# Fitting a helical minibinder to a DUF503 protein

The target is a DUF503 domain-containing protein from Aquificaceae. The site considered here is a face of its β-sheet, together with a neighbouring helix and nearby loops.

Target sequence: MVVGVLMVELFMPENSSLKEKRYYMRSIKDRLRNQFNVSVAEIDHQDKWQRSSIAVVCAGSEYSYVQETLGKVRNFLDRNFPELIMSFKDKYLTPDM

Starting sequence of the 77-residue binder: DSIFDLDPEKMSPEEYRRAVLEAAKGLGNEGLFAAVEMLFNLIDTVDPDSELFEVIEEGINALAKYIVEELEEEEEQ

Here is the predicted structure of the unmutated complex.
């Protein structure tokens, strides 16, 4: 089994409250979960109302499948939320470490 | 084996997230891998609209946060 984590940094300059941030973040997480076999988590609490960091976690039997899935997630975010994306970073974990 | 002894059916989402994060600190890579595998298998059997699904999801999220933070340190060495 391979575990891949895609970290996404988002900037939401139009947010004026934490309520707007929570609503927007829930929408992004729900859409990701509906379209991909992934789990989504908020990682960073700094800059709470305009910035978020999220981790998208995918597990699978092969590295290529996991990498492809996270690549599709990255493309989805770039297509649907291009003005929010600051950066992507990925990392992979295998059992022989 | 505190992470494998936790019962998400008896915990709130916040309680489970915190307990899983604490338990992860005592695991190496193979333990973290086993924990992720366990939770992914478990959540696959649970009704997505249930409170139990939300609890397990918070556990997975805690593991993801820990993995990213700890494995970044290892790559620098």
């Amino acid at each position: 089994m391979v575990v891949g984590v895609l970290m996404v940094e988002l900037f939401m300059p139009e947010n004026s409250s934490l309520k707007e941030k929570r609503y927007y973040m829930r929408s992004i997480k729900d859409r990701l979960r509906n379209q991909f076999n992934v789990s989504v988590a908020e990682i960073d609490h700094q800059d709470k109302w305009q910035r978020s960091s999220i981790a998208v976690v995918c597990a699978g039997s092969e590295y290529s499948y996991v990498q492809e899935t996270l690549g599709k997630v990255r493309n989805f975010l770039d297509r649907n939320f291009p003005e929010l994306i600051m950066s992507f970073k990925d990392k992979y974990l295998t059992p022989d470490m | 084996d505190s992470i494998f002894d936790l019962d998400p059916e008896k915990m709130s989402p916040e309680e489970y997230r915190r307990a899983v994060l604490e338990a992860a600190k005592g695991l190496g890579n193979e333990g973290l891998f086993a924990a992720v595998e366990m939770l992914f298998n478990l959540i696959d059997t649970v009704d997505p609209d249930s409170e139990l699904f939300e609890v397990i999801e918070e556990g997975i999220n805690a593991l993801a946060k820990y993995i990213v933070e700890e494995l970044e340190e290892e790559e620098e060495q």

Every structure and binding outcome here is computed, not measured. Each candidate is made from the working design, meaning the best design so far, and compared with it. Edits are always to the binder, and target residues are marked as such.

## Along the binder's third helix

Is I67N/E72M a gain, a loss or neutral for predicted binding?

Prediction: A loss. Both edits lie in helix 3, where one makes a hydrophobic side chain polar and the other removes a negative charge. Neither this candidate nor the starting design can be placed reliably on the target, so contacts cannot explain the difference. The starting design stays.

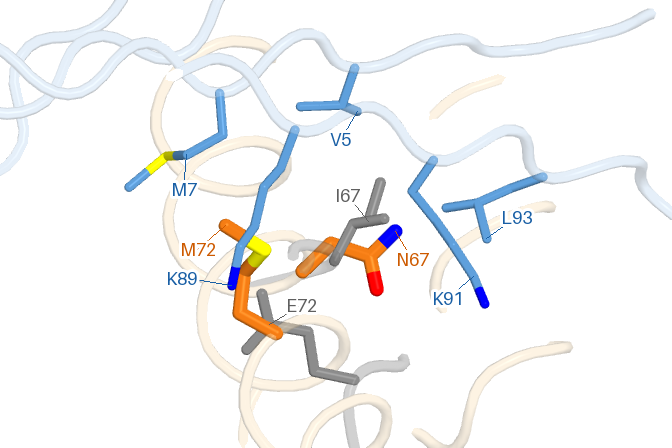
I67N/E72M with target V5, M7, K89, K91 and L93, showing old side chains in gray, new ones in orange and target residues in blue. In every panel, a dashed line is a polar contact in that particular model; a bond that most other predictions lack is treated as absent in the text.

Is predicted binding preserved in the E57Y/K65G candidate?

Prediction: No, it is reduced. Helix 3 trades two charged residues for a tyrosine and a glycine. Glycine may loosen the helix, but the binder's placement is still uncertain and neither edit can be singled out. Both are dropped.

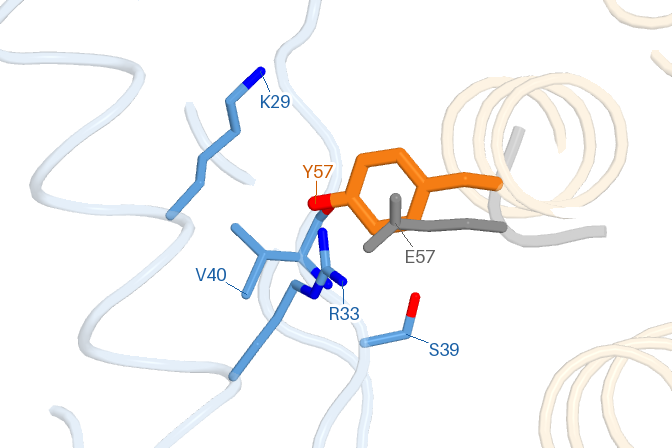
E57Y with target K29, R33, S39 and V40.

## The target's strands and neighbouring helix

How does G28S/F40K alter the modelled interaction between binder and target?

Prediction: The interaction is greatly enhanced, and the binder now takes a well-defined pose. K40, in helix 2, lies against target S39, V57, C58 and A59, while the loop residue S28 makes no consistent contact. Lysine may suit this spot because its slender carbon chain can pack while its charged tip stays near water. S28 could also help by shaping its loop, so the credit belongs to the pair. Both edits enter the working design.

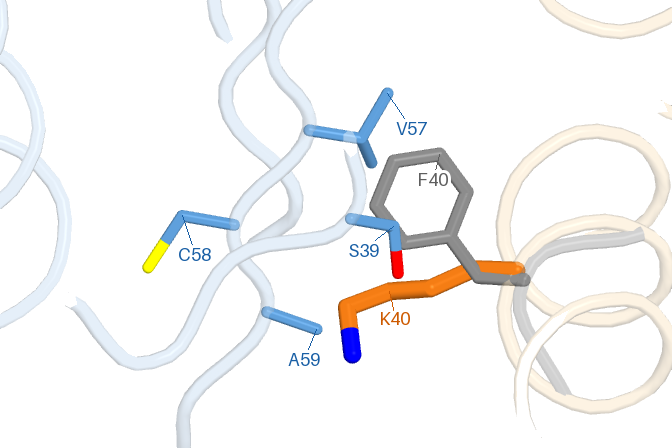
F40K with target S39, V57, C58 and A59, the old binder laid onto the new pose.

If the working design acquires E57D/N61D, which way is binding expected to move?

Prediction: Sharply downward, most likely. In helix 3, E57 forms salt bridges with target K29 and R33, rests against target A41 and E42, and hydrogen-bonds to the latter's backbone. N61 bonds to the backbone of target A41 and S53 and touches target I43. With the edits, no reliable pose remains. D57 has less reach, and D61 replaces a hydrogen-bond donor with a negative charge, but their effects cannot be separated here. The pair is rejected.

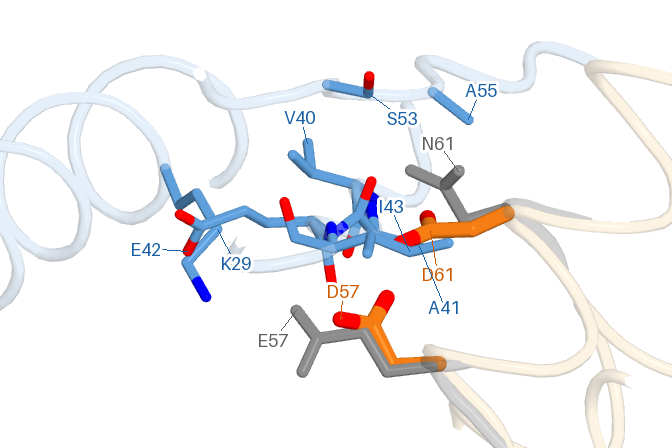
E57D/N61D laid onto the earlier pose, with target K29, V40, A41, E42, I43, S53 and A55.

Does N61V count as a gain, a loss or neutral for predicted binding?

Prediction: Roughly neutral. Valine gives up asparagine's hydrogen bonds and instead sits against target S39, V40 and A41. As the pose shifts, E37 reaches target M1 and E57 bonds to the backbone of target V40, while F33 leaves target V2 and K40 leaves target S39 and V57. The gains and losses seem to balance, and N61 is retained.

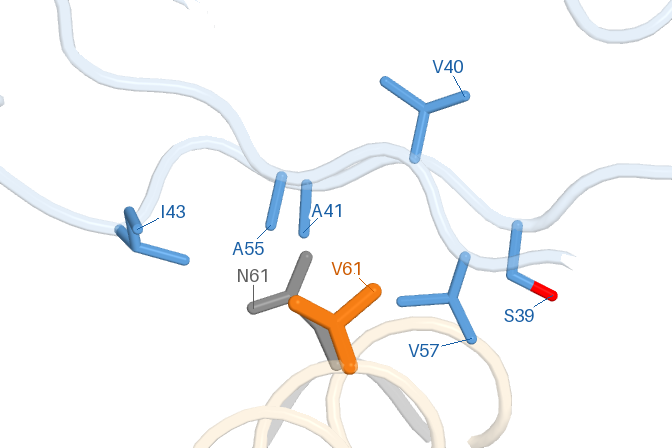
N61V with target S39, V40, A41, I43, A55 and V57, the old binder laid onto the new pose.

Does the K40G/I43N candidate preserve predicted binding?

Prediction: No, it is greatly reduced. K40 had lain across target S39 and V57 to A59, with the binder's I43 just grazing target S39, and now the placement becomes uncertain. Glycine removes the lysine's packing surface, and both new residues favor helices less, so lost contact and a looser helix 2 are both plausible causes. Neither edit is kept.

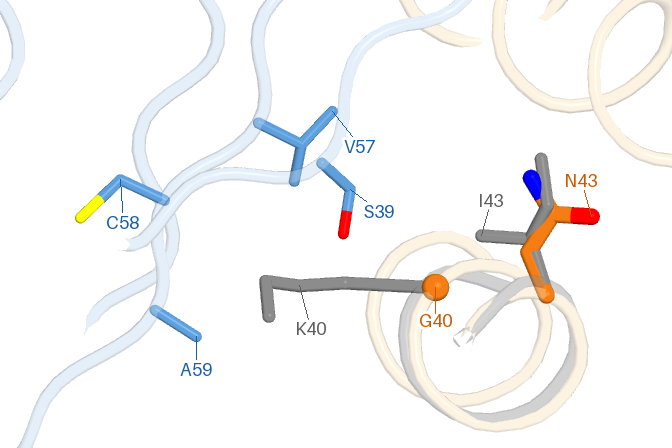
K40G/I43N laid onto the earlier pose, with target S39, V57, C58 and A59.

What does K40W/E57D do to the modelled interaction?

Prediction: It is greatly diminished, and the binder no longer settles into a clear pose. A rigid indole may not fit where lysine lay beside target S39 and V57, which would agree with the poor showing of designs carrying F40. However, the acid facing target K29 and R33 is shortened too, so tryptophan's part is only an inference. The working design is unchanged.

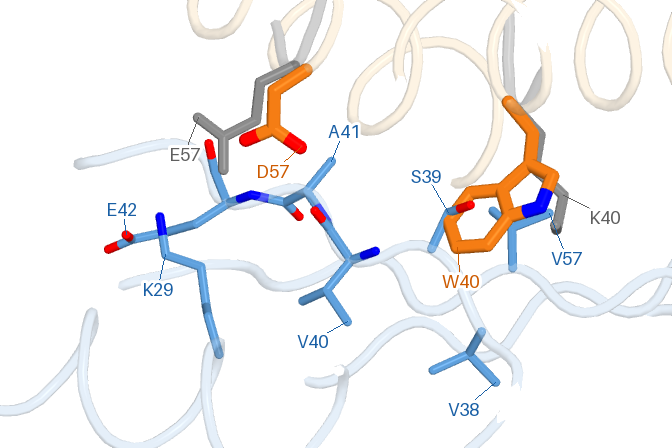
K40W/E57D laid onto the earlier pose, with target K29, V38, S39, V40, A41, E42 and V57.

Were the working design to take on F53H/E57L, where would predicted binding go?

Prediction: Far downward, most likely. F53, in helix 3, had leaned on target R33 beside the salt bridges of E57, and the candidate has no dependable pose. Histidine offers less hydrophobic surface, and leucine cannot pair with target K29 or R33. Together they probably undo the hold on the target's positively charged helix. Both are discarded.

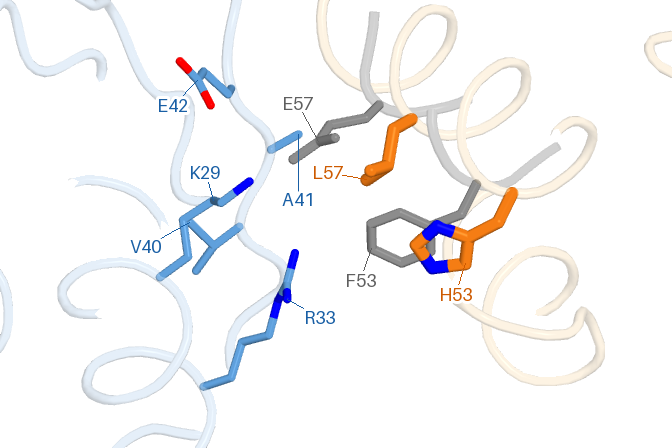
F53H/E57L with target K29, R33, V40, A41 and E42.

For predicted binding, is N61E/E72P a gain, a loss or neutral?

Prediction: A loss. E61 still touches target I43 but lacks asparagine's bonds to the target backbone, while P72 grazes target K91 much as E72 did. The pose shifts, bringing L32 and L71 onto target L93 and taking F33 off it. Since valine at position 61 did without those bonds, the new charge or a proline distorting helix 3 seems a likelier cause. Neither edit is carried forward.

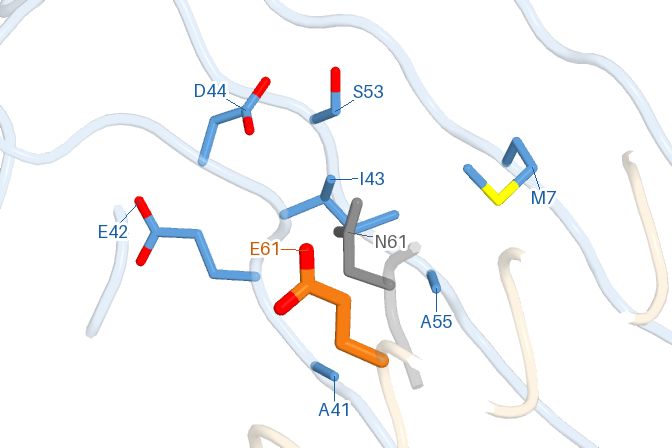
N61E with target M7, A41, E42, I43, D44, S53 and A55.

## The rim and middle of the sheet

Is predicted binding preserved with R17K?

Prediction: No, it is reduced. R17 reaches from helix 1 to target I43, whereas lysine finds no lasting contact. The binder shifts, gaining hydrogen bonds from N29 to the backbone of target T94 and from K40 to target N37, while F33 leaves target L93 and T94. Charge is unchanged, so arginine's longer reach and flat end may be what matters. R17 stays.

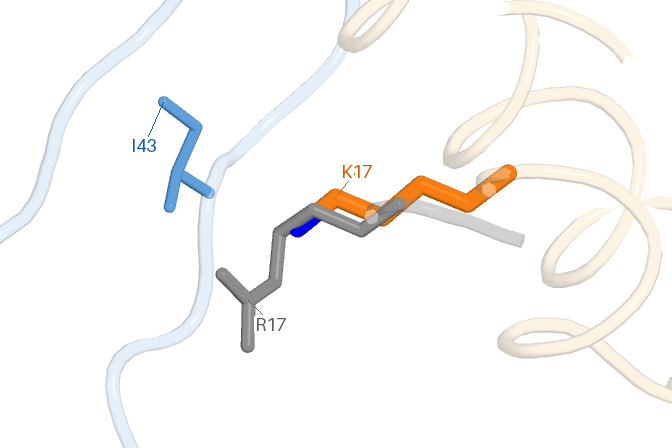
R17K with target I43.

How does E57K change the modelled interaction?

Prediction: It is severely diminished, and no trustworthy pose remains. The acid that paired with target K29 and R33 becomes a positive side chain that would be expected to repel them. Because this edit comes alone, it ties the loss to position 57, with charge reversal the likely reason. It is rejected.

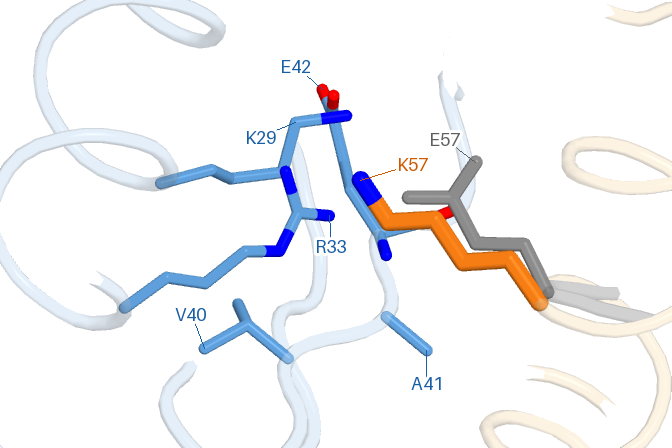
E57K laid onto the earlier pose, with target K29, R33, V40, A41 and E42.

Supposing the working design acquires A64M, which way would predicted binding move?

Prediction: Steeply downward, most likely. A64, in helix 3, only brushes target V5, M7 and A55, yet with methionine the binder cannot be placed with confidence. The helix probably passes too close to the sheet here to admit a long side chain. Light contact need not mean spare room, and A64 is retained.

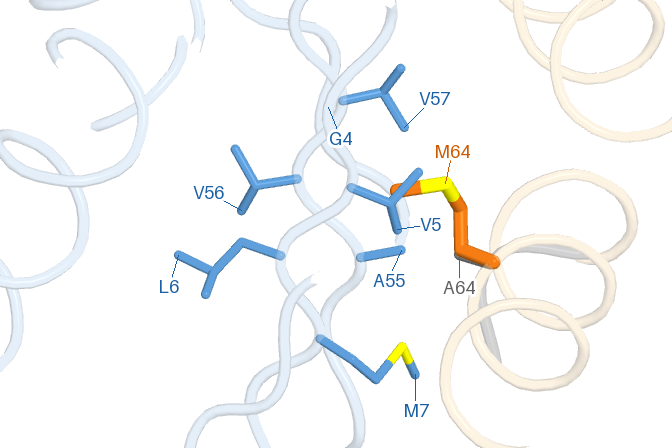
A64M laid onto the earlier pose, with target G4, V5, L6, M7, A55, V56 and V57.

Should D1M/V68I be labelled a gain, a loss or neutral for predicted binding?

Prediction: A gain. The binder's first residue has no stable contact before or after. I68, in helix 3, meets target V5, M7, K89 and D90 just as valine did, and its extra carbon may fill this partly hydrophobic patch better, though neither edit is tested alone. In the shifted pose, N29 bonds to the backbone of target T94, L32 meets target L93 and F33 meets target A59.

F33 also leaves target L93 and T94, and K40 leaves target V57. The same losses accompanied N61E/E72P and R17K, so they do not decide an outcome by themselves. Both edits join the working design.

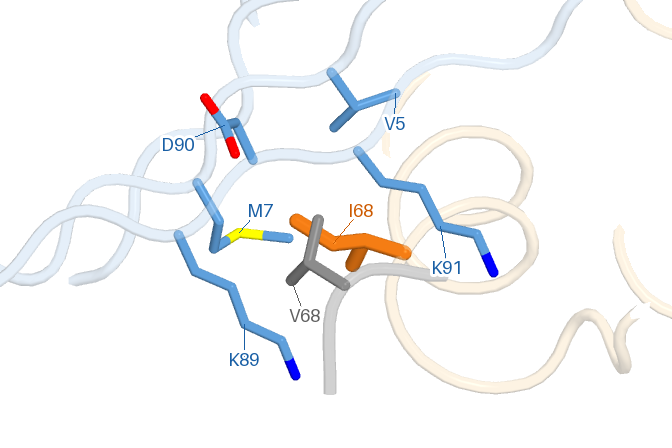
V68I with target V5, M7, K89, D90 and K91.

Is predicted binding preserved in the V46A/E57D candidate?

Prediction: Preserved and improved. Loop position 46 has no regular target contact in either form. D57 keeps the salt bridge to target K29 but gives up glutamate's contact with target A41. Elsewhere, the backbone of P48 bonds to target R26, N61 meets target A41 and I68 reaches target I43, while I60 leaves target S39 and I67 leaves target V5 and L93.

E57D appeared earlier in two large predicted losses, which suggests that its partner edits or the earlier working design made the difference. The shorter acid is acceptable here, although the gain cannot be assigned to it alone. Both edits are kept.

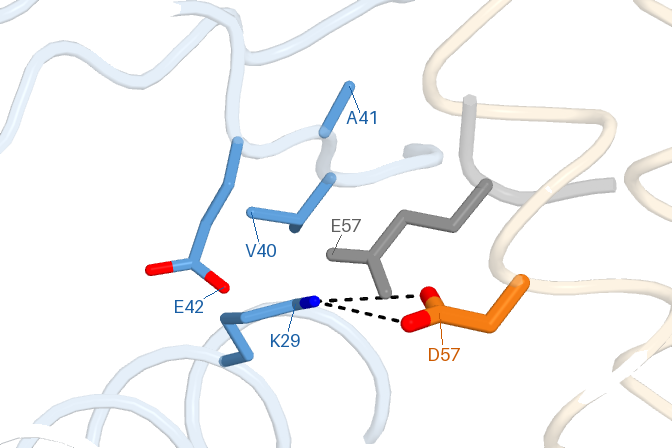
E57D with target K29, V40, A41 and E42.

## Around the target's termini

How does L71I alter the modelled interaction?

Prediction: The interaction is enhanced. In helix 3, L71 lay against target K91 and L93, and isoleucine keeps both while adding target Y92. N29 also gains a hydrogen bond to target D96, as E30 leaves target P95. The two side chains are the same size, so branching nearer the backbone probably fits this strand better. The edit is adopted.

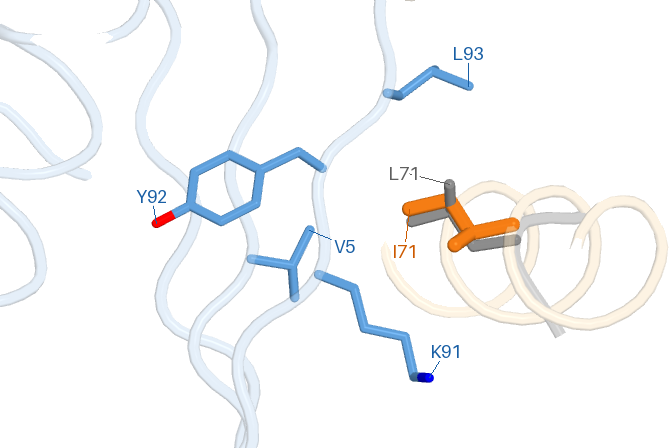
L71I with target V5, K91, Y92 and L93.

If F33G/E37L is added to the working design, where is binding expected to move?

Prediction: Probably nowhere; it stays about level. In helix 2, F33 had covered target M1, V2, V3, A59 and G60, whereas glycine only skims target M1, V3 and A59. E37 had scarcely reached target A59, but leucine presses against both it and target M1, perhaps replacing some of the ring's hydrophobic contact. E30 gains a hydrogen bond to the backbone of target M1, while those from N29 to target D96 and K40 to target N37 disappear. The pair is not adopted.

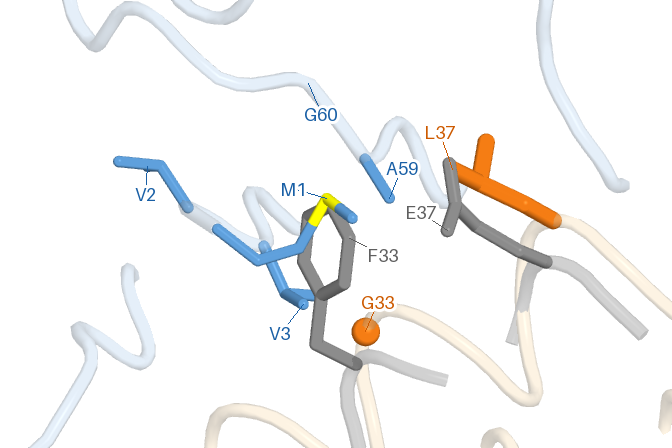
F33G/E37L with target M1, V2, V3, A59 and G60.

## The interface as a whole

The best design carries D1M/G28S/F40K/V46A/E57D/V68I/L71I. It is predicted to bind far better than the start, through a confidently modelled interface.

Final sequence: MSIFDLDPEKMSPEEYRRAVLEAAKGLSNEGLFAAVEMLKNLIDTADPDSELFEVIDEGINALAKYIIEEIEEEEEQ

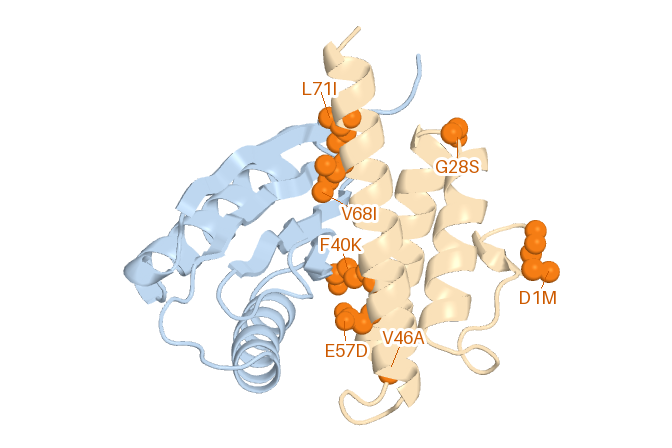
The whole final complex, with the target in pale blue, the binder in pale orange and side chains that differ from the start as orange spheres.

The predictions favor two helices laid across the target's sheet, with hydrophobic side chains on the strands and polar ones around them. On helix 3, that means branched aliphatic residues: I60 on target A41, I68 on target V5, M7 and I43, and I71 along target K91 to L93. On helix 2, L32 covers target L93, V36 covers target V57 and A59, and F33 covers the target's N-terminus, where leucine at 37 may be able to stand in for it.

Toward the target's helix, the predictions favor an acid at 57 facing target K29, with F53 against target R33. Around the edges, they favor lysine at 40, which ends up bonded to target N37, and arginine over lysine at 17. N29 bonds to target T94 and D96, and E75 pairs with target K91, though neither binder position is varied. Position 61 accepts either asparagine's hydrogen bonding or valine's packing.

The clearest things to avoid are a positive charge at 57 and a long side chain at 64. Less certainly, because the edits come in pairs, the predictions also disfavor glycine or an aromatic ring at 40, an uncharged residue at 57, an acid at 61, and glycine or proline within helix 3.